# Nanobody variants against Giardia U2 small nuclear ribonucleoprotein B

The target is U2 small nuclear ribonucleoprotein B from Giardia intestinalis: MNMLERNGTILFSEIDDRLTSQQIREALFVACSSFGPVLRVSSNRKALRGKAFVVFLCFPDAVACAARLHGTSFLSASLNAQIV

The starting nanobody, numbered sequentially along its chain: QVQLVESGGGLVQAGGSLRLSCTASGRQRGETDRAWFRQAPGKERDRVSAIQGRSWMAWYHDSVKGRFTISRDNAKNTVYLQMNSLKPEDTAVYYCAAWKEAHINAFQPHDYWGQGTQVTVSS

Co-folded model of the target and the binder:
Amino acid sequence: MNMLERNGTILFSEIDDRLTSQQIREALFVACSSFGPVLRVSSNRKALRGKAFVVFLCFPDAVACAARLHGTSFLSASLNAQIV
Amino acid sequence: QVQLVESGGGLVQAGGSLRLSCTASGRQRGETDRAWFRQAPGKERDRVSAIQGRSWMAWYHDSVKGRFTISRDNAKNTVYLQMNSLKPEDTAVYYCAAWKEAHINAFQPHDYWGQGTQVTVSS
């Protein structure tokens, strides 16, 4: 099984409440893109308050991204990142 | 259903250029994300470049940054890979990939693959 041929998704949580959905999407897209191709960034101040999903083209890139970004400062808060 | 057809491969000397095309047909998803993968002899297929359907944002593997450019022409349902400054290590079968829709519940295979086009770079 070639894991590069399967996508992967990260749930980010504990995101600074003062950020707009667009600020979150843009910041996560930039931060995550250094690990591999990002297909979608989903955020919503109502249904996903303080949370966002990032879908990667390749599963191993999602794993590497989550491992690296978990616990780092994201704008002003410590970011939680987990594979879902 | 979507069918993907790659073209533009061939034999080229190191330092040369090729332009690959990936044309989609069938039940149309003209704004679908597309990616180029390549498979060298004895290796697994690996990601080379990708382009988002709506944003046209592009991604490149570090080994091809500055040399390869991905682009799209939605009127022709075609994604291109311009490959410049080619090296022998770029020798591979190049595949175009697409998928129905990225879901939050990931770990899904890419749904559509082309047949591949051979690129051979001689030293």
């Amino acid at each position: 099984m070639n894991m590069l041929e399967r996508n992967g998704t990260i749930l980010f949580s504990e995101i600074d409440d003062r950020l707009t959905s667009q600020q979150i999407r843009e910041a996560l897209f930039v931060a995550c893109s250094s690990f591999g191709p990002v297909l979608r960034v989903s955020s919503n101040r109502k249904a996903l308050r303080g949370k966002a999903f990032v879908v990667f083209l390749c599963f191993p890139d999602a794993v590497a991204c989550a491992a690296r970004l978990h616990g780092t400062s994201f704008l002003s808060a410590s970011l939680n990142a987990q594979i879902v | 259903q979507v069918q993907l057809v790659e073209s533009g491969g061939g034999l080229v000397q190191a330092g040369g250029s090729l332009r690959l095309s990936c044309t989609a047909s069938g039940r149309q998803r003209g704004e679908t994300d597309r990616a180029w993968f390549r498979q060298a002899p004895g290796k697994e297929r690996d990601r080379v470049s990708a382009i988002q359907g709506r944003s046209w944002m592009a991604w490149y593997h570090d080994s091809v940054k500055g040399r390869f450019t991905i682009s799209r022409d939605n009127a022709k349902n075609t994604v291109y890979l311009q490959m410049n400054s080619l090296k022998p290590e770029d020798t591979a079968v190049y595949y175009c990939a697409a998928w129905k829709e990225a879901h939050i519940n990931a770990f899904q295979p890419h749904d559509y693959w082309g047949q591949g086009t051979q690129v051979t770079v001689s030293s």

All structures here are predicted, and every binding outcome is computed from their interfaces rather than measured.

## Substitutions at Asp33, Trp59, Gln108 and His110

With tyrosine in place of Asp33, aspartate in place of Trp59, isoleucine in place of Gln108 and asparagine in place of His110, predicted affinity falls sharply. Originally, Asp33 in CDR1 pairs with target Arg40, and Trp59 in CDR2 covers target Gly36 and Pro37. In CDR3, Gln108 and His110 form backbone hydrogen bonds with target Asn7 and Glu5. The variant has no reliable pose, and no single substitution can be blamed.

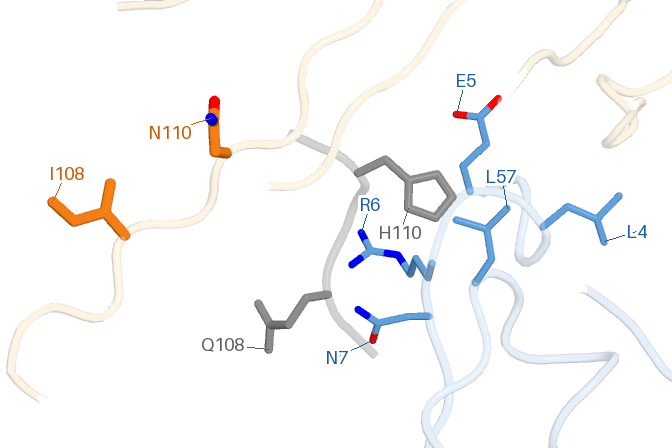
Asn110 and Ile108 overlaid on the earlier pose near target Glu5, Asn7 and Leu57, with old side chains gray, new ones orange and target residues blue. In every panel, a dashed line is a polar contact in that particular model; the text goes by what most predictions agree on, which may be fewer bonds.

## Lysine in place of Ala50

Lysine in place of Ala50 brings a large fall in predicted affinity. This CDR2 alanine rests against target Pro37, and the variant cannot be placed confidently. A long, charged side chain probably fits poorly in so close a nonpolar contact.

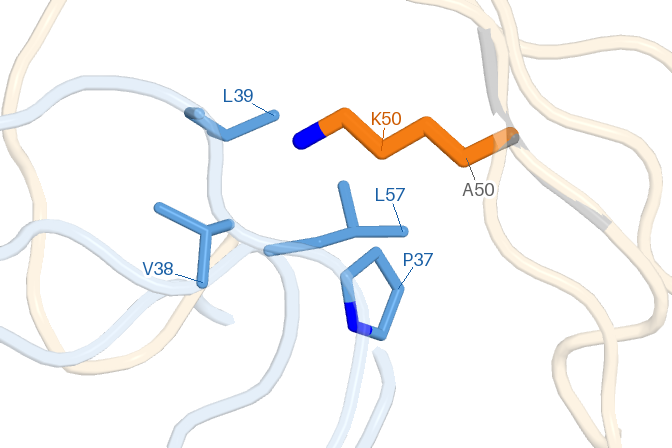
Lysine in place of Ala50, overlaid on the earlier pose near target Pro37 and Leu39.

## Substitutions at Met57, Trp59, Trp99 and Ala102

This variant has tyrosine in place of Met57, histidine in place of Trp59, glutamate in place of Trp99 and methionine in place of Ala102. Predicted affinity drops steeply, and no dependable pose emerges. In the incumbent, the best design so far, Met57 touches target Phe29 and Trp99 of CDR3 covers target Leu39 and Leu57. Putting a charge against those leucines may be costly, but its effect is not isolated.

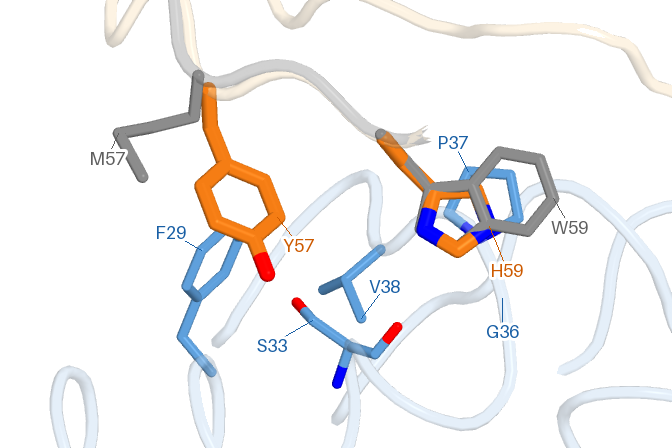
His59 and Tyr57 overlaid on the earlier pose near target Phe29, Ser33 and Pro37.

## Substitutions at Arg54, Ala106, Gln108 and Pro109

Isoleucine in place of Arg54, glycine in place of both Ala106 and Pro109, and aspartate in place of Gln108 lower predicted affinity greatly. Arg54 has no lasting contact, but the other three lie along target Arg6 through Thr9. Two glycines could loosen CDR3, though without a trustworthy pose that remains conjecture.

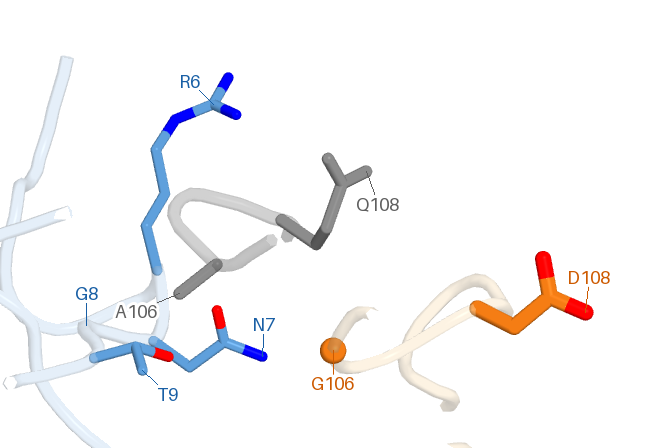
Gly106 and Asp108 overlaid on the earlier pose beside target Arg6 through Thr9.

## Tyrosines in place of Ala102, Ile104, Ala106 and Pro109

With tyrosine in place of each of Ala102, Ile104, Ala106 and Pro109, predicted affinity rises, and this variant becomes the incumbent. The pose shifts. Whereas Pro109 touched target Arg6, Tyr109 lies on Leu39 and Val55 of the target's sheet. Binder Phe107 leaves target Met3, Arg6 and Phe59 for Phe53, previously contacted by Ile104. The other three tyrosines make no persistent contact. Aromatic packing on these hydrophobic strands plausibly helps, but the gain belongs to all four substitutions together.

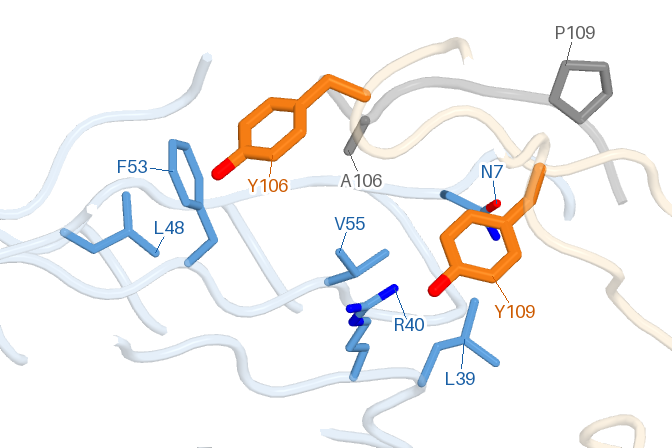
Tyr109 and Tyr106 near target Leu39, Arg40 and Val55, with the old binder overlaid on the new pose.

## Substitutions at Asp33, Ala35, Glu101 and Tyr106

Next come leucine in place of Asp33, glutamate in place of Ala35, asparagine in place of Glu101 and aspartate in place of Tyr106. Predicted affinity falls heavily, leaving the pose uncertain. In the incumbent, Asp33 touches target Leu39, Ala35 grazes target Leu57, and Glu101 now supplies the salt bridge to target Arg40. Losing that bridge and adding charge beside a leucine could both contribute.

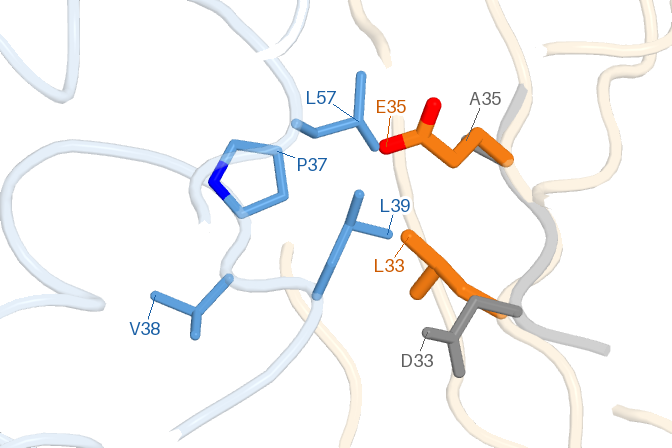
Leu33 and Glu35 overlaid on the earlier pose near target Leu39 and Leu57.

## Asparagine in place of Met57

Asparagine in place of Met57 raises predicted affinity and is carried forward in the new incumbent. Both side chains sit against target Phe29, so the contacts do not explain why the shorter, polar one does better.

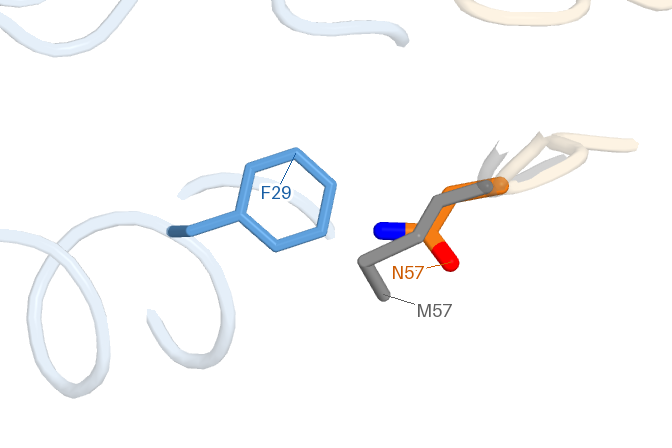
Asparagine in place of Met57, beside target Phe29.

## Substitutions at Asp33, Gln52, Trp59 and Trp99

Combining methionine in place of Asp33, isoleucine in place of Gln52, asparagine in place of Trp59 and aspartate in place of Trp99 sends predicted affinity far down. No credible pose is found. Isoleucine cannot reproduce the hydrogen bond from Gln52 to the backbone of target Val38, and the rings covering target Pro37, Leu39 and Leu57 are gone. Any of these losses could matter.

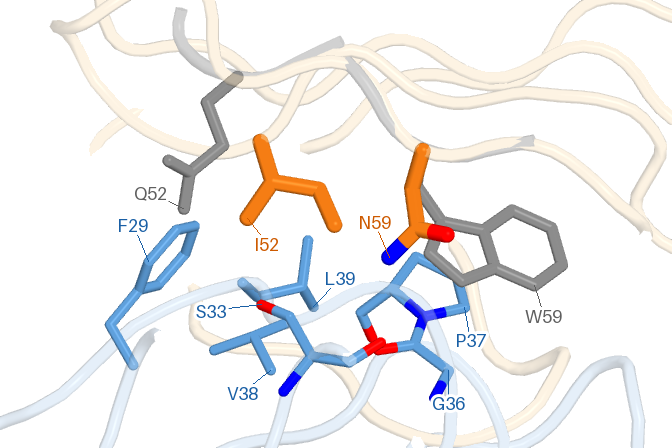
Ile52 and Asn59 overlaid on the earlier pose near target Phe29, Pro37 and Val38.

## Threonine in place of Asp33

Threonine in place of Asp33 causes a steep fall in predicted affinity. It still touches target Leu39, and binder Tyr106 gains packing against target Arg40, so the contacts offer no explanation. The aspartate's charge may matter near that arginine even without a direct bridge.

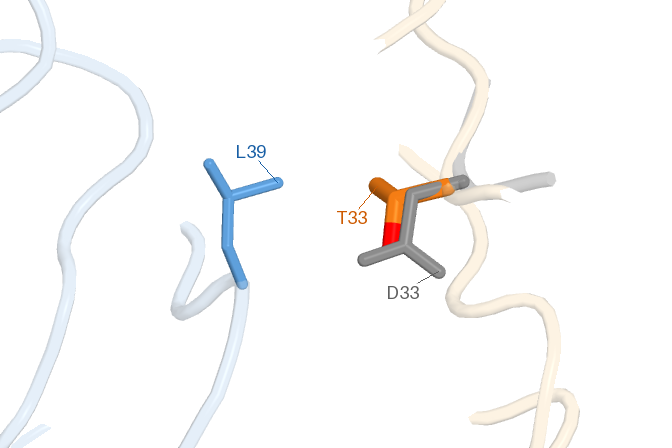
Threonine in place of Asp33, beside target Leu39.

## Glycine in place of Tyr109

With glycine in place of Tyr109, predicted affinity is much lower. The ring's packing on target Leu39 and Val55 disappears. Binder Trp99 and Phe107 gain hydrogen bonds to target Asn7 and Thr9, respectively, which apparently cannot compensate.

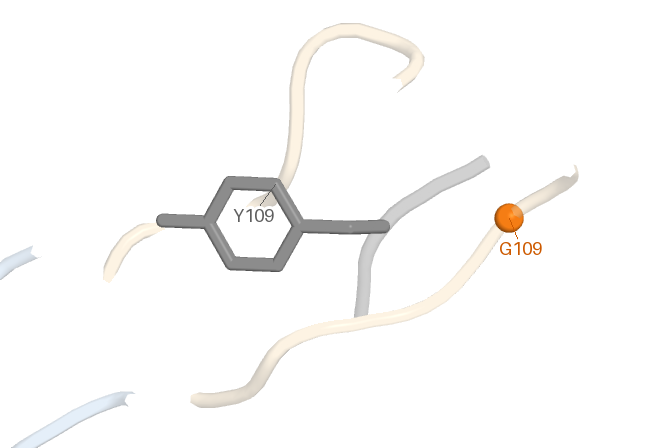
Glycine in place of Tyr109, with the old binder overlaid on the new pose and no target residue near enough to draw.

## Tyrosine in place of Glu101

Tyrosine in place of Glu101 cuts predicted affinity sharply. It trades the salt bridge with target Arg40 for packing on Arg40 and Val55 and a hydrogen bond to Asn7. Binder Asp33 takes over the bridge, but Ala50, Phe107 and Tyr109 lose their respective contacts with target Pro37, Phe53 and Leu39. The new ring seems to unsettle more than it contributes.

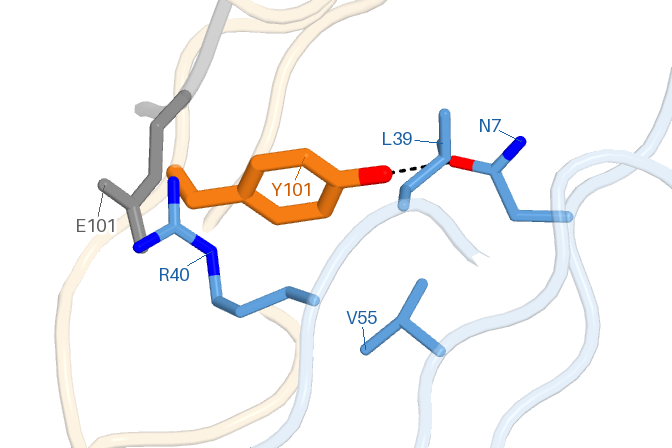
Tyrosine in place of Glu101, among target Asn7, Arg40 and Val55.

## Alanine in place of Trp99

Given alanine in place of Trp99, predicted affinity plunges and the pose becomes unreliable. A methyl group can hardly span target Leu39 and Leu57 as the indole does, which suggests that this broad hydrophobic contact anchors the binder.

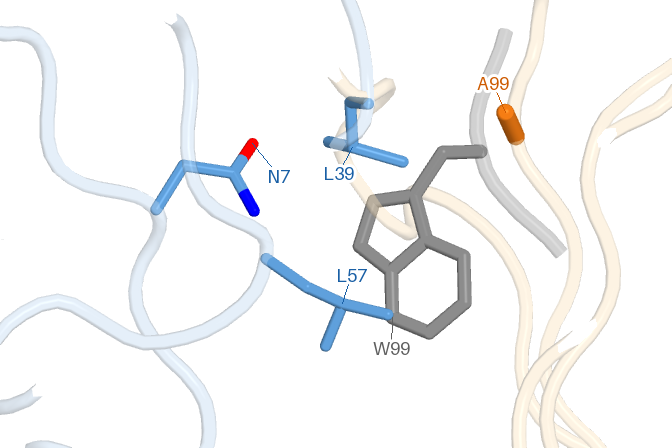
Alanine in place of Trp99, overlaid on the earlier pose near target Leu39 and Leu57.

## Lysine in place of Gln52

Lysine in place of Gln52 lowers predicted affinity by a wide margin. It keeps the contacts with target Phe29 and the Val38 backbone, and even adds a hydrogen bond to the Leu39 backbone. Those contacts do not account for the loss, although a positive charge near target Arg40 may be unfavorable.

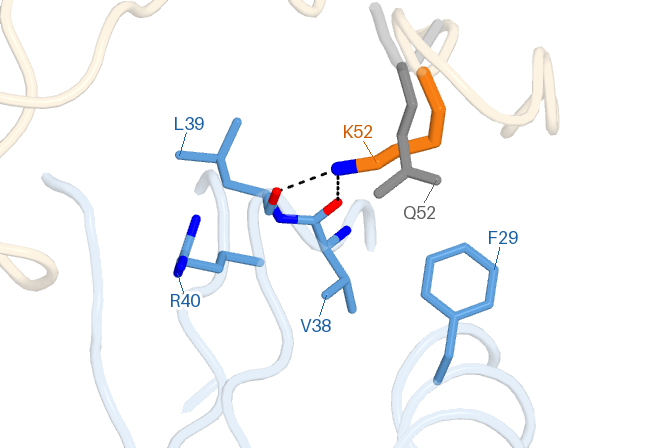
Lysine in place of Gln52, near target Phe29, Val38, Leu39 and Arg40.

## Serine in place of Asp33

Serine in place of Asp33 leaves predicted affinity far below the incumbent's. The aspartate lies against target Leu39, while the variant has no well-defined pose. As with threonine, a hydroxyl appears to be a poor replacement for the carboxylate.

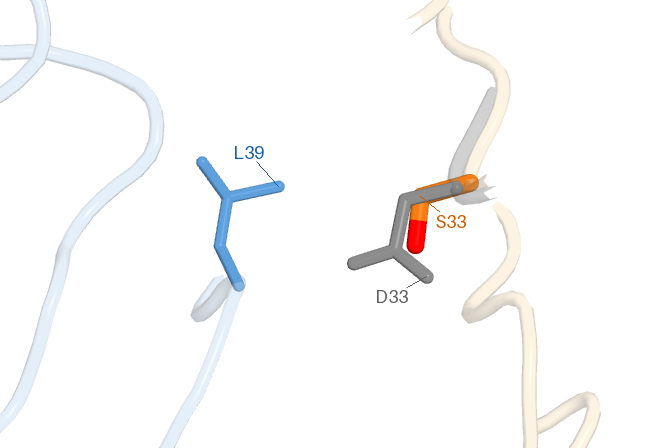
Serine in place of Asp33, overlaid on the earlier pose beside target Leu39.

## Substitutions at Asn57, Tyr106, Phe107 and Tyr109

This variant carries tryptophan in place of Asn57, aspartate in place of Tyr106, and leucine in place of both Phe107 and Tyr109. The fall in predicted affinity is large. Trp57 reaches target Pro37 as well as Phe29, Leu107 retains target Phe53, and Asp106 has no stable contact. Leu109 touches target Asn7 instead of Leu39 and Val55, a possible cause that the other substitutions confound.

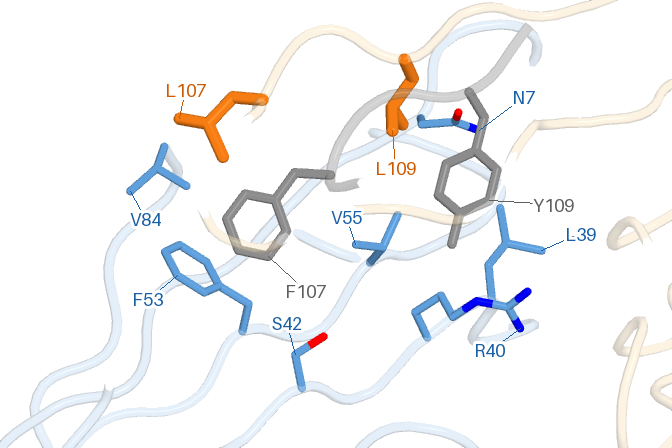
Leu109 and Leu107 near target Asn7, Leu39, Phe53 and Val55.

## Alanine in place of Tyr109

Alanine in place of Tyr109 reduces predicted affinity severely. It gives up target Leu39 and Val55 and only brushes Asn7. Binder Ala50 and Phe107 also lose target Pro37 and Phe53, so the tyrosine may help seat the wider interface.

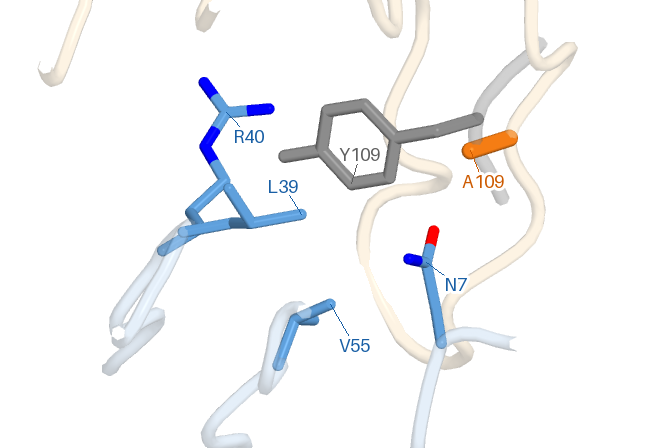
Alanine in place of Tyr109, near target Asn7, Leu39 and Val55.

## Leucine in place of Tyr109

With leucine alone in place of Tyr109, predicted affinity falls steeply. Packing on target Leu39 and Val55 survives and binder Asp33 bridges to target Arg40, though framework Arg47 loses target Leu4. The contacts explain this poorly. Together with glycine and alanine, the result suggests that tyrosine's size, flat ring or hydroxyl matters beyond simply touching the patch.

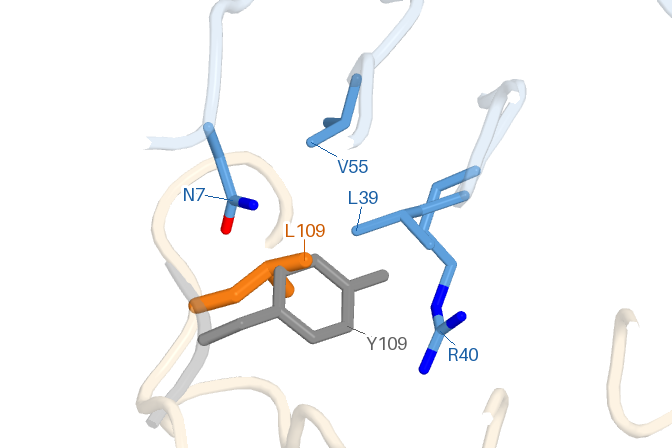
Leucine in place of Tyr109, near target Leu39, Arg40 and Val55.

## Isoleucine in place of Ala50

Isoleucine in place of Ala50 produces a large drop in predicted affinity, with no convincing pose. Since hydrophobic isoleucine and charged lysine both fare badly, lack of room beside target Pro37 is the likeliest shared cause.

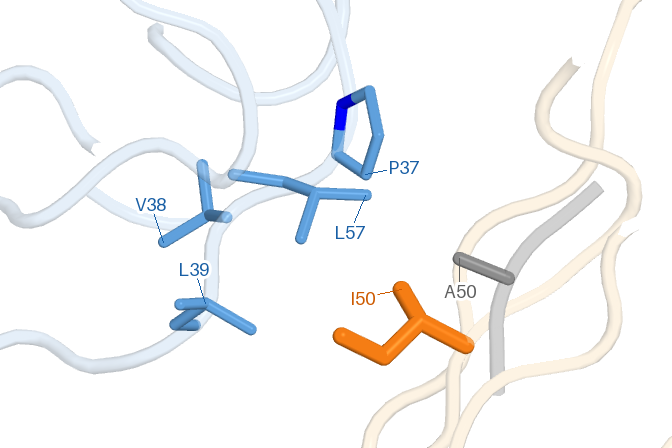
Isoleucine in place of Ala50, overlaid on the earlier pose near target Pro37 and Leu39.

## The final design and what the target favors

The best design overall combines Asn57 with Tyr102, Tyr104, Tyr106 and Tyr109. Its predicted affinity is far above the starting nanobody's, and its interface is modelled with confidence: QVQLVESGGGLVQAGGSLRLSCTASGRQRGETDRAWFRQAPGKERDRVSAIQGRSWNAWYHDSVKGRFTISRDNAKNTVYLQMNSLKPEDTAVYYCAAWKEYHYNYFQYHDYWGQGTQVTVSS

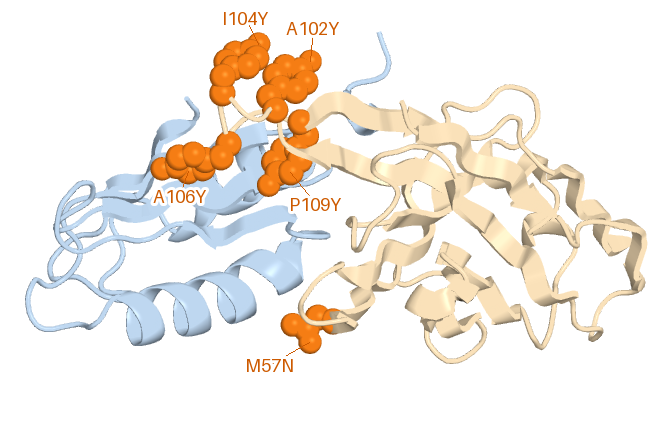
The final complex, with the target pale blue, the binder pale orange and side chains that differ from the start as orange spheres.

The predictions favor aromatic cover for the target's hydrophobic sheet, with binder Trp99 over Leu39 and Leu57 and binder Tyr109 over Leu39 and Val55. Binder Phe107 on target Phe53 and Trp59 on target Pro37 extend that cover, though neither is varied alone. In CDR2, they favor a small Ala50 against target Pro37, a neutral Gln52 bonding to the target's Val38 backbone, and asparagine over methionine at position 57. Both Asp33 and Glu101 are best left acidic, with the latter pairing with target Arg40.

The framework contributes contacts that no variant tests: Phe37 meets target Leu57, and Arg45 and Arg47 form salt bridges with target Glu5 and Asp61. On the binder, the predictions argue against bulk at position 50, lysine at 52, neutral replacements at 33 or 101, and smaller side chains at 99 or 109, even when such a substitution adds contacts.